# Tuning an antibody against a LytR/CpsA/Psr C-terminal domain protein

The starting design is an antibody Fv that meets the strands and loops of its target with CDR-H3 and all three light-chain CDRs. The target is a LytR/CpsA/Psr regulator C-terminal domain-containing protein from Actinomycetes.

Target sequence: MPRTSIPVTKLSDAGVVDPVEQNGDPVNQHALANTGKTVLRVRNAHATLARTLTLVTPVTVGGKAVADTVVSVPATSTRTFGDLSRALYGTNVPVDVETSGLKLVAFEP

Starting design: VH: QVQLVQSGAEVKKPGASVKVSCKAFGYFGSIPYLHWVRQAPGQGLEWVGWIDIKSGDTNYAQKFQGRVTMTRDTSISTAYMELSRLRSDDTAVYYCARQHYLYRYLDIWGQGTMVTVSS VL: DIQMTQSPSSVSASVGDRVTIACRASESIDLELNWYQQRPGKAPQLLIYAAMALKSGVPSRFSGSGSGTDFTLTINSLQPEDFATYYCQQKEQDPLTFGGGTKLEIK

The predicted pose of the binder on its target:
């Protein structure tokens, strides 16, 4: 099943209109185009419960998968990810969301 | 691959306590939350609470507050549920179940432990 | 607490039939609904998560639909092994709550 793409807004020194947040897609999950400078902002809209987001790493070591980056985003909070090295995350990062209540925005310089 | 194995059936008198164990076997990965769910004979499923295996933090359903204690011993991959001041309506099968790390559904269940409370 | 109401409480159907089981939440739970199957004498097993996503290995004759407060589980072309009790369960809020169950008897 194809993953839902996370739209990436290119930043400029003229400023950009704040993009509309994308609802998480827990059925198809997501893919993020990654330049190595790509930034992902995740907001948890749930009033009281933390929700989980995972950045999947495609690398294996010794026949075992490298541990994915699993993040619990607290209620009503935002977590911003950067420094997504292409050596570790590749050029197309799988992003798994627990719920549609995780709201996604991506940028690149 | 991951398997949860619970302690054996227990028969208790009203007023006593019971402690049920749940041991994880297989792939060693961290279990973020372990849940306890009970089922009285011929009845539906009732959530008792969870324990965060990493921190030891717990969250119990209100009807069990003050009577249930959930603990774990990470060195032997074992979690425990202790229920005190037992009543006949605590007679049930008690399940432990692993929360899936991402989707938070209960993806692996123990076989269940029958706890019978009778005079 | 969020109350989950299932209907019917039991249903009898023949092999090959289409069966629909309803689940209603007392307040919106968005897509935070799971469906479990419990065979007699066994622990429950997950069928569907996020209201409509099939767990790996679950036959495609199972499907889920709905969002908000009203949800359904559908079994197309009922098979003898589908004799079980089915539970919906919300994960929008603690305490986690289950529907009362639907016992499916195959005739």
């Amino acid at each position: 099943m194809p993953r839902t793409s996370i739209p990436v807004t290119k930043l400029s020194d003229a400023g950009v209109v704040d993009p509309v947040e994308q609802n998480g897609d827990p059925v198809n999950q997501h893919a993020l185009a990654n330049t190595g400078k790509t930034v992902l902002r995740v907001r948890n809209a749930h009033a009281t419960l933390a929700r989980t987001l995972t950045l999947v790493t495609p690398v294996t070591v010794g026949g075992k998968a490298v541990a994915d980056t699993v993040v619990s985003v607290p209620a009503t909070s935002t977590r911003t990810f950067g420094d997504l090295s292409r050596a570790l995350y590749g050029t197309n990062v799988p992003v798994d969301v627990e719920t549609s209540g995780l709201k996604l925005v991506a940028f690149e310089p | 691959q991951v398997q949860l194995v619970q302690s054996g059936a227990e028969v208790k008198k009203p007023g006593a306590s019971v402690k049920v164990s749940c041991k994880a076997f297989g792939y060693f990965g961290s279990i973020p939350y372990l849940h306890w769910v009970r089922q009285a004979p011929g009845q539906g499923l009732e959530w008792v609470g969870w324990i965060d295996i990493k921190s030891g933090d717990t969250n119990y359903a209100q009807k069990f507050q003050g009577r249930v204690t959930m603990t774990r011993d990470t060195s032997i991959s074992t979690a425990y549920m202790e229920l005190s001041r037992l009543r006949s309506d605590d007679t049930a099968v008690y399940y432990c179940a692993r929360q899936h790390y991402l989707y938070r559904y209960l993806d692996i269940w123990g076989q269940g432990t029958m706890v019978t409370v009778s005079s | 607490d969020i109350q989950m109401t299932q209907s019917p409480s039991s249903v009898s159907a023949s092999v090959g039939d289409r069966v629909t089981i309803a689940c209603r939440a007392s307040e919106s739970i968005d897509l935070e609904l799971n469906w479990y199957q419990q065979r007699p004498g066994k622990a429950p097993q997950l069928l569907i998560y996020a209201a409509m996503a099939l767990k790996s290995g679950v036959p495609s004759r199972f499907s889920g639909s709905g969002s908000g407060t009203d949800f359904t589980l559908t079994i197309n072309s009922l098979q003898p092994e589908d004799f079980a009790t089915y539970y919906c369960q919300q994960k929008e809020q603690d305490p986690l709550t289950f529907g009362g169950g639907t016992k499916l008897e195959i005739k």

Numbering runs sequentially along each chain. A charged pair on the target, Arg51 and Glu98, draws partners from both chains: light Glu32 and Glu92 form salt bridges with the arginine, while heavy Arg104 and light Lys91 do so with the glutamate. Heavy Tyr101 and Leu102 lie against the target's strands, and CDR-L2 rests on target Pro26 and Val27.

All structures and effects described here are computed, not measured. Each step makes one replacement in the template, the best design so far, and is compared with it.

## Step 1: Heavy position 104

Problem: What does serine in place of heavy Arg104, in CDR-H3, do?

Solution: It is predicted to diminish binding, so arginine stays. Besides pairing with target Glu98, arginine lies against it and hydrogen-bonds to target Thr52. The serine variant cannot be placed reliably on the target, but a short, neutral side chain probably cannot supply these contacts.

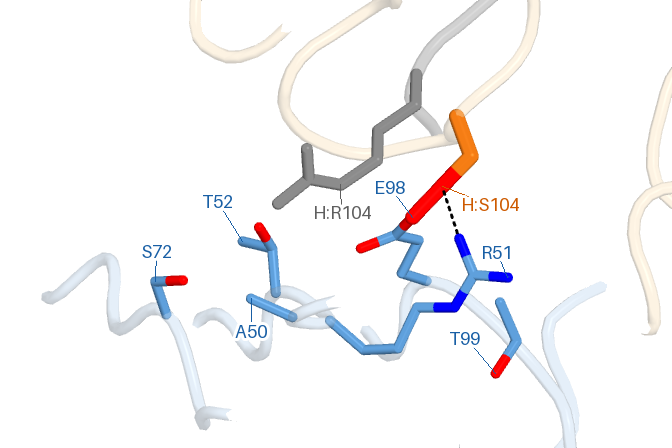
Serine (orange) in place of heavy Arg104 (gray), with target residues including Arg51, Thr52 and Glu98 in blue. Throughout, dashed lines are the polar contacts of just the one model drawn; the description keeps to bonds found in a majority of the models.

## Step 2: Light position 31

Problem: How does aspartate in place of light Leu31, in CDR-L1, fare?

Solution: It ranks far better and enters the template. Leucine only grazes target Ser100, whereas aspartate hydrogen-bonds to target Thr99 and Ser100, including the serine's backbone. Next door, light Glu32 gains a hydrogen bond to target Thr99, and light Asp30 loses its bond to target Ser100. This loop's hydroxyl and backbone groups appear well suited to a carboxylate.

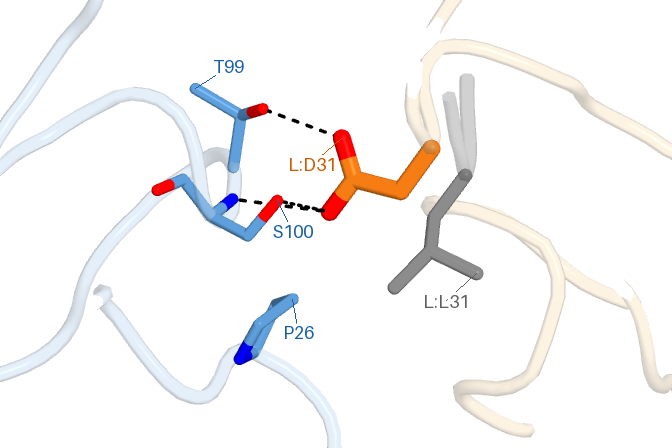
Aspartate in place of light Leu31, with target Pro26, Thr99 and Ser100.

## Step 3: Light position 32

Problem: What follows from tyrosine in place of light Glu32, in CDR-L1?

Solution: The replacement is predicted to be very damaging and is dropped. Glutamate forms a salt bridge with target Arg51 and a hydrogen bond with target Thr99. The variant's position on the target is uncertain, though losing the charge pair is a plausible cause.

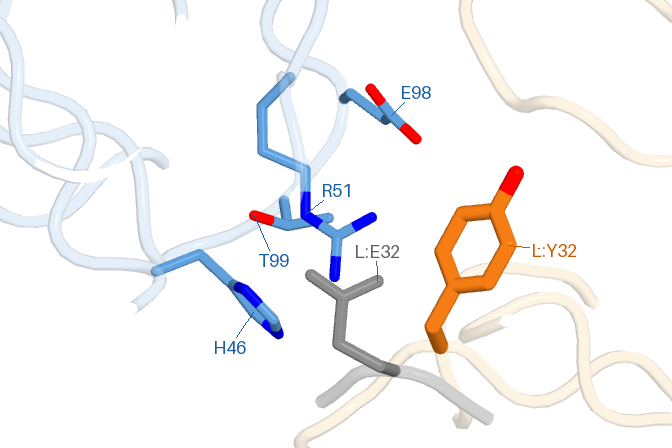
Tyrosine in place of light Glu32, with target His46, Arg51, Glu98 and Thr99.

## Step 4: Heavy position 102

Problem: What happens with lysine in place of heavy Leu102, in CDR-H3?

Solution: Lysine is predicted to boost binding greatly and is carried forward. Leucine rests on target Val70, while lysine lies against target Thr54 and forms a salt bridge with target Asp96. Although heavy Arg104 loses a hydrogen bond to the backbone of target Ala50, the new charge pair probably outweighs it.

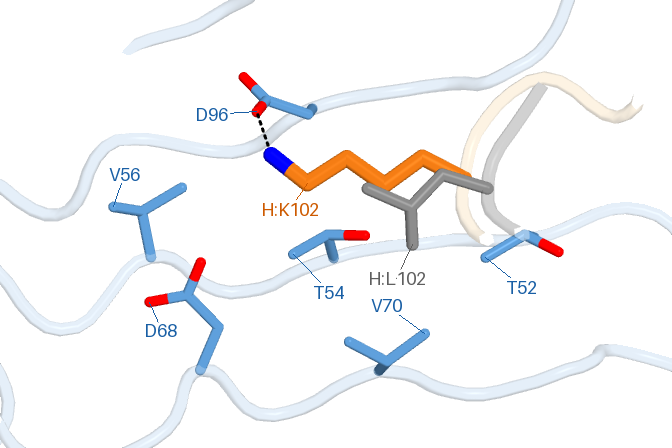
Lysine in place of heavy Leu102, with target residues including Thr54, Val70 and Asp96.

## Step 5: Light position 31

Problem: How does tyrosine in place of light Asp31 compare with the template?

Solution: It ranks far worse, and aspartate remains. The ring still contacts target Ser100, but the hydrogen bonds to that residue and to target Thr99 disappear. Bulk seems a poor substitute for polar bonds here.

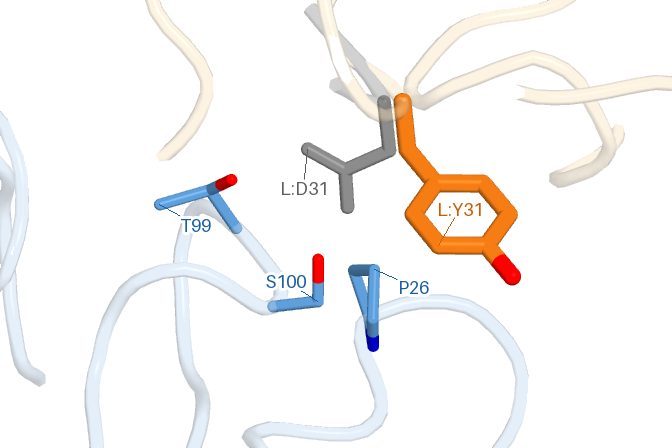
Tyrosine in place of light Asp31, with target Pro26, Thr99 and Ser100.

## Step 6: Light position 32

Problem: What is the effect of arginine in place of light Glu32?

Solution: It is predicted to impair binding severely, so the template keeps glutamate. No dependable arrangement of the complex emerges. Reversing the charge removes a salt-bridge partner of target Arg51 and may set two arginines against each other.

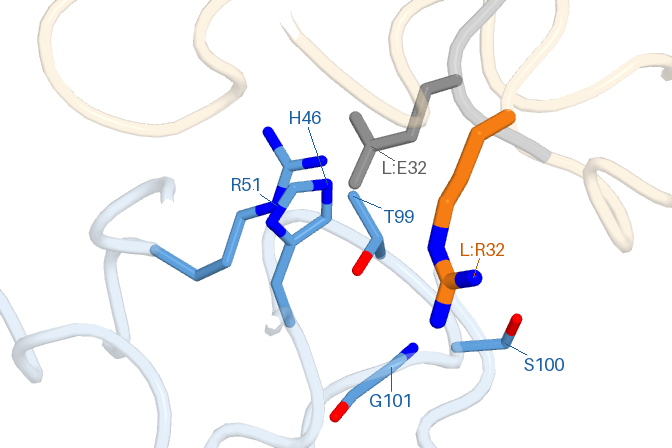
Arginine in place of light Glu32, with target residues including His46, Arg51 and Thr99.

## Step 7: Light position 52

Problem: Where does tryptophan in place of light Met52, in CDR-L2, rank?

Solution: It ranks far worse and is set aside. Methionine only brushes target Val27 in this template, as does tryptophan. Elsewhere, light Asp31 loses its close fit against target Thr99 and Ser100, while CDR-H3 gains polar contacts with target Asp68 and Asp96. These mixed changes do not clearly explain so large a drop.

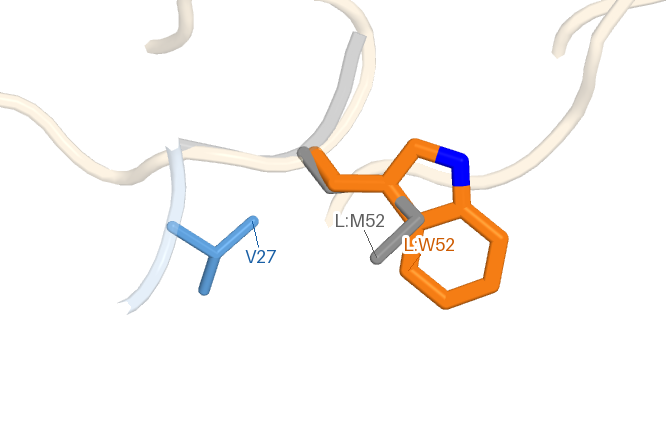
Tryptophan in place of light Met52, with target Val27.

## Step 8: Heavy position 103

Problem: What does lysine in place of heavy Tyr103, in CDR-H3, bring?

Solution: It is predicted to be very harmful, and tyrosine stays. Tyrosine skims target Gln29, Asp96, Val97 and Glu98, while lysine keeps only a faint contact with the last. Heavy Lys102 switches its salt bridge from target Asp96 to Asp68, heavy Arg104 loses a hydrogen bond to target Ser72, and light Asp31 sits less closely on target Thr99. The ring may help hold its neighbours in position.

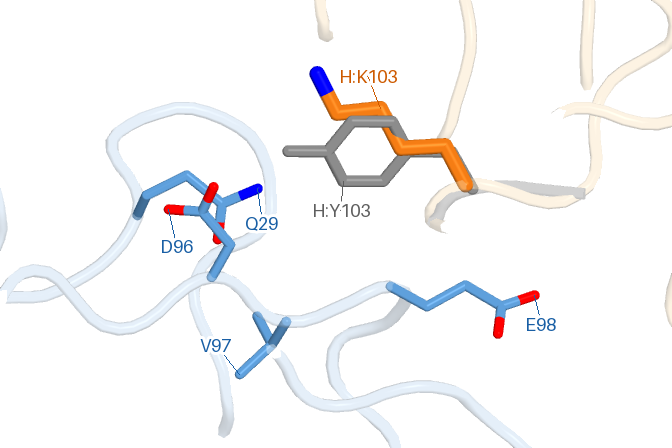
Lysine in place of heavy Tyr103, with target Gln29, Asp96, Val97 and Glu98.

## Step 9: Heavy position 101

Problem: How does the design respond to valine in place of heavy Tyr101, in CDR-H3?

Solution: Valine is predicted to be tolerated, ranking about the same, and the template is unchanged. Tyrosine's contact with target Val70 gives way to a backbone hydrogen bond with target Thr52. Heavy Tyr103 also gains a hydrogen bond to target Asp96, and heavy Arg104 one to the backbone of target Ala50. These gains may offset the missing ring.

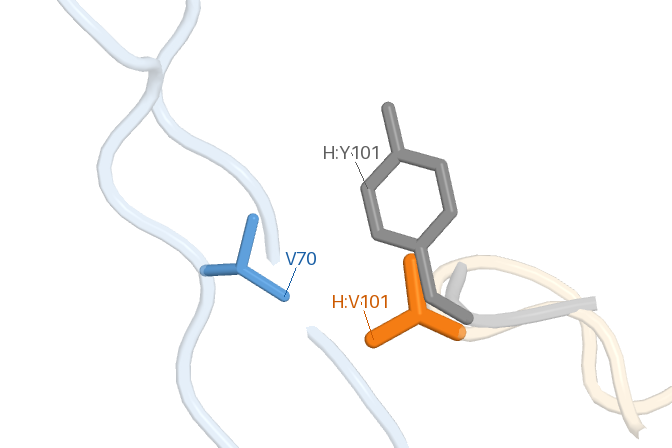
Valine in place of heavy Tyr101, with target Val70.

## Step 10: Light position 94

Problem: What comes of leucine in place of light Asp94, in CDR-L3?

Solution: Leucine is predicted to be advantageous and joins the template. Aspartate hardly reaches target Leu49, whereas leucine settles against it. A nonpolar partner probably shields that hydrophobic side chain from water without the cost of burying a charge.

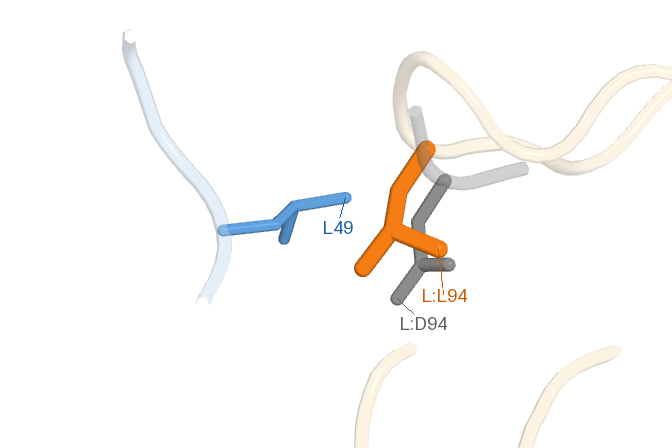
Leucine in place of light Asp94, with target Leu49.

## Step 11: Light position 49

Problem: What does phenylalanine in place of light Tyr49, in the framework, do?

Solution: The replacement is predicted to be harmless but brings no clear gain, so tyrosine remains. Either ring makes only glancing contact with target Pro26, which suggests that the hydroxyl contributes little.

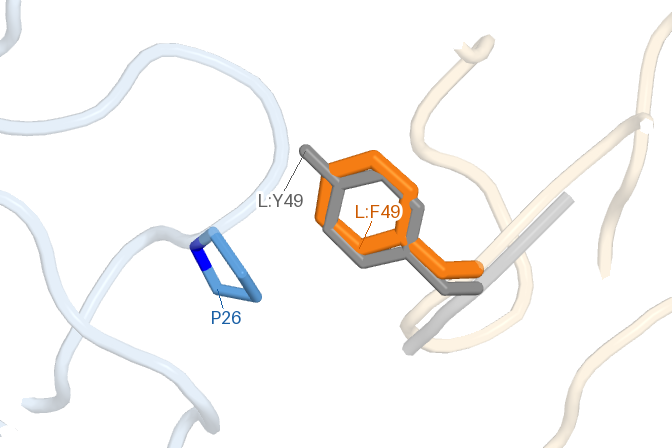
Phenylalanine in place of light Tyr49, with target Pro26.

## Step 12: Light position 91

Problem: How does glutamate in place of light Lys91, in CDR-L3, fare?

Solution: It is predicted to diminish binding sharply and is not kept. The backbone hydrogen bond with target Arg51 survives, but the salt bridge with target Glu98 becomes a meeting of negative charges. Heavy Arg104 loses hydrogen bonds to target Thr52 and Ser72, and light Asp31 loses one to target Thr99. Repulsion may unsettle the wider interface, despite some new contacts elsewhere.

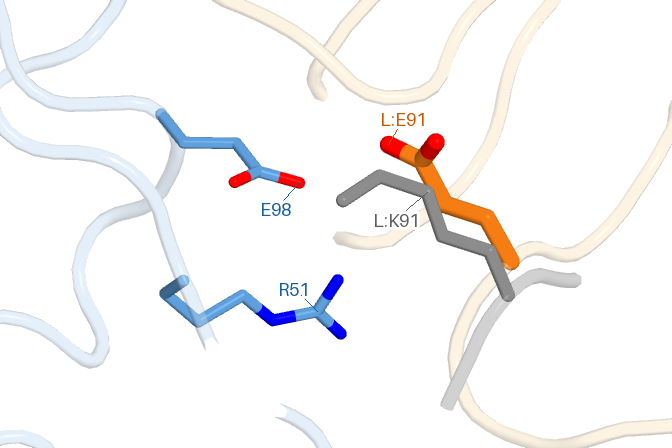
Glutamate in place of light Lys91, with target Arg51 and Glu98.

## Step 13: Light position 32

Problem: With heavy Lys102 and light Leu94 now present, where does tyrosine in place of light Glu32 rank?

Solution: It again ranks far worse, and glutamate stays. This time the ring is seen lying against target His46, Arg51 and Thr99, without glutamate's salt bridge or hydrogen bond. Light Asp31 also loses its hydrogen bond to target Thr99. Together with the arginine result, this points to a need for negative charge here.

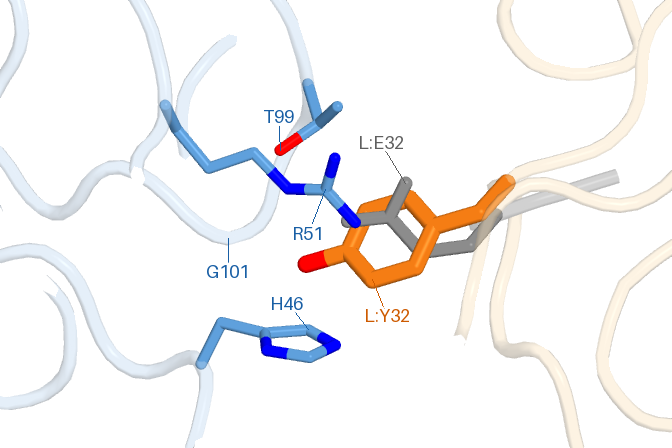
Tyrosine in place of light Glu32, with target His46, Arg51, Thr99 and Gly101.

## Step 14: Light position 31

Problem: What happens with asparagine in place of light Asp31?

Solution: Asparagine is predicted to impair binding, so aspartate is retained. Although similar in shape, it loses the hydrogen bonds to target Thr99 and Ser100 and only grazes the serine. An amide swaps one acceptor oxygen for a donor and carries no charge, so the loop seems to favor the carboxylate itself.

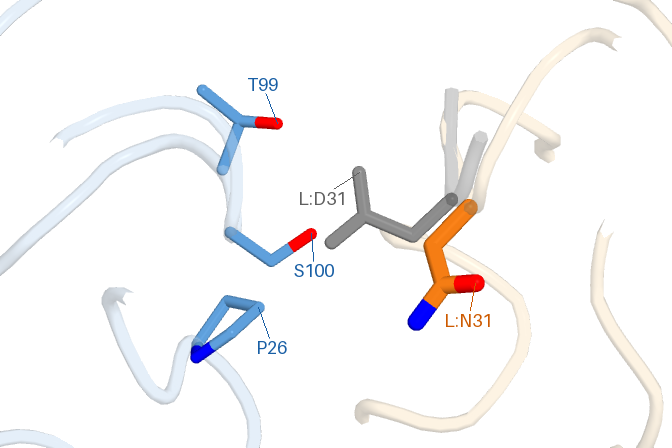
Asparagine in place of light Asp31, with target Pro26, Thr99 and Ser100.

## Step 15: Heavy position 102

Problem: What is the effect of isoleucine in place of heavy Lys102?

Solution: It is predicted to be harmful, and lysine stays. Isoleucine contacts target Thr52 and Val70 but cannot pair with target Asp96. Both leucine and isoleucine trail lysine, which supports the idea that the salt bridge matters more than nonpolar contact here.

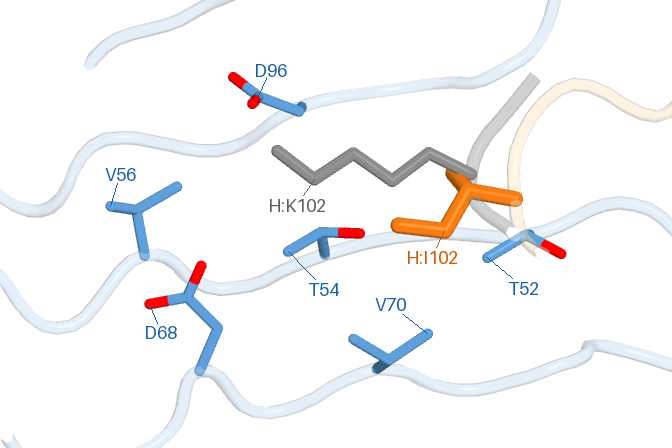
Isoleucine in place of heavy Lys102, with target residues including Thr52, Val70 and Asp96.

## Step 16: Light position 52

Problem: How does valine in place of light Met52 compare with the template?

Solution: It ranks far worse, so methionine remains. Valine actually fits more closely against target Val27, and the contacts leave the result unexplained. Since the larger tryptophan also ranks far worse, no simple preference for more or less bulk applies.

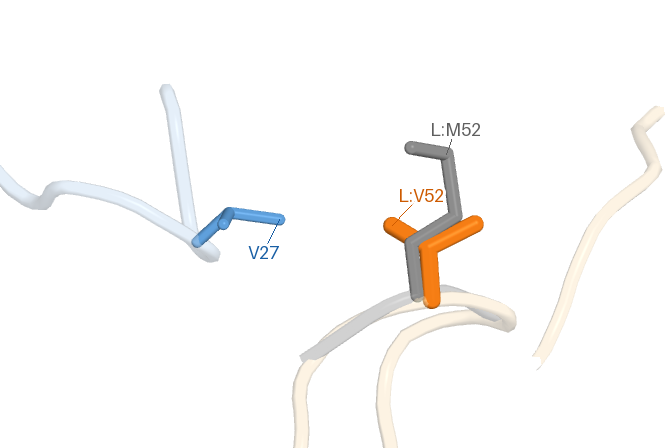
Valine in place of light Met52, with target Val27.

## What this target wants from a binder

The best design carries aspartate in place of light Leu31, lysine in place of heavy Leu102 and leucine in place of light Asp94. It ranks far better than the start, and its interface is predicted with confidence.

Final design: VH: QVQLVQSGAEVKKPGASVKVSCKAFGYFGSIPYLHWVRQAPGQGLEWVGWIDIKSGDTNYAQKFQGRVTMTRDTSISTAYMELSRLRSDDTAVYYCARQHYKYRYLDIWGQGTMVTVSS VL: DIQMTQSPSSVSASVGDRVTIACRASESIDDELNWYQQRPGKAPQLLIYAAMALKSGVPSRFSGSGSGTDFTLTINSLQPEDFATYYCQQKEQLPLTFGGGTKLEIK

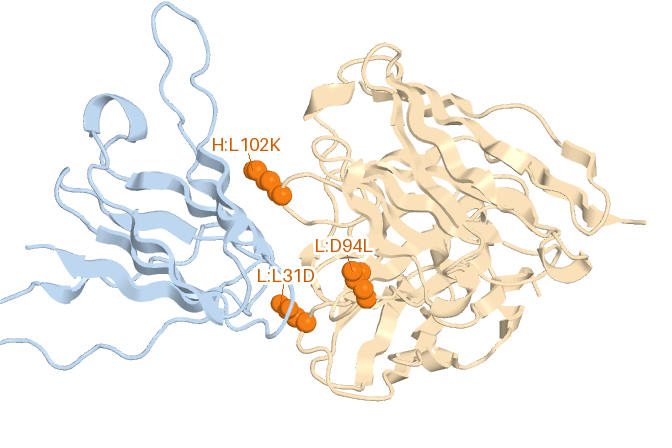
The whole final complex, with the target pale blue, the binder pale orange and the side chains that differ from the start as orange spheres.

The predictions favor charges matched position by position: heavy Arg104 and light Lys91 for target Glu98, heavy Lys102 for target Asp96, and light Glu32 for target Arg51. They also favor aspartate at light 31, hydrogen-bonded to target Thr99 and Ser100, and a nonpolar leucine at light 94 against target Leu49.

Heavy Tyr103, which in the final design hydrogen-bonds to target Gln29 and rests on target Glu98, is preferred over lysine. Light Met52 is preferred over tryptophan and valine, for unclear reasons. There is some latitude at heavy 101 and light 49, where valine and phenylalanine, respectively, are predicted to be tolerated.

Above all, the predictions argue against reversing or removing the matched charges, and against trading their salt bridges and hydrogen bonds for aromatic or aliphatic contact.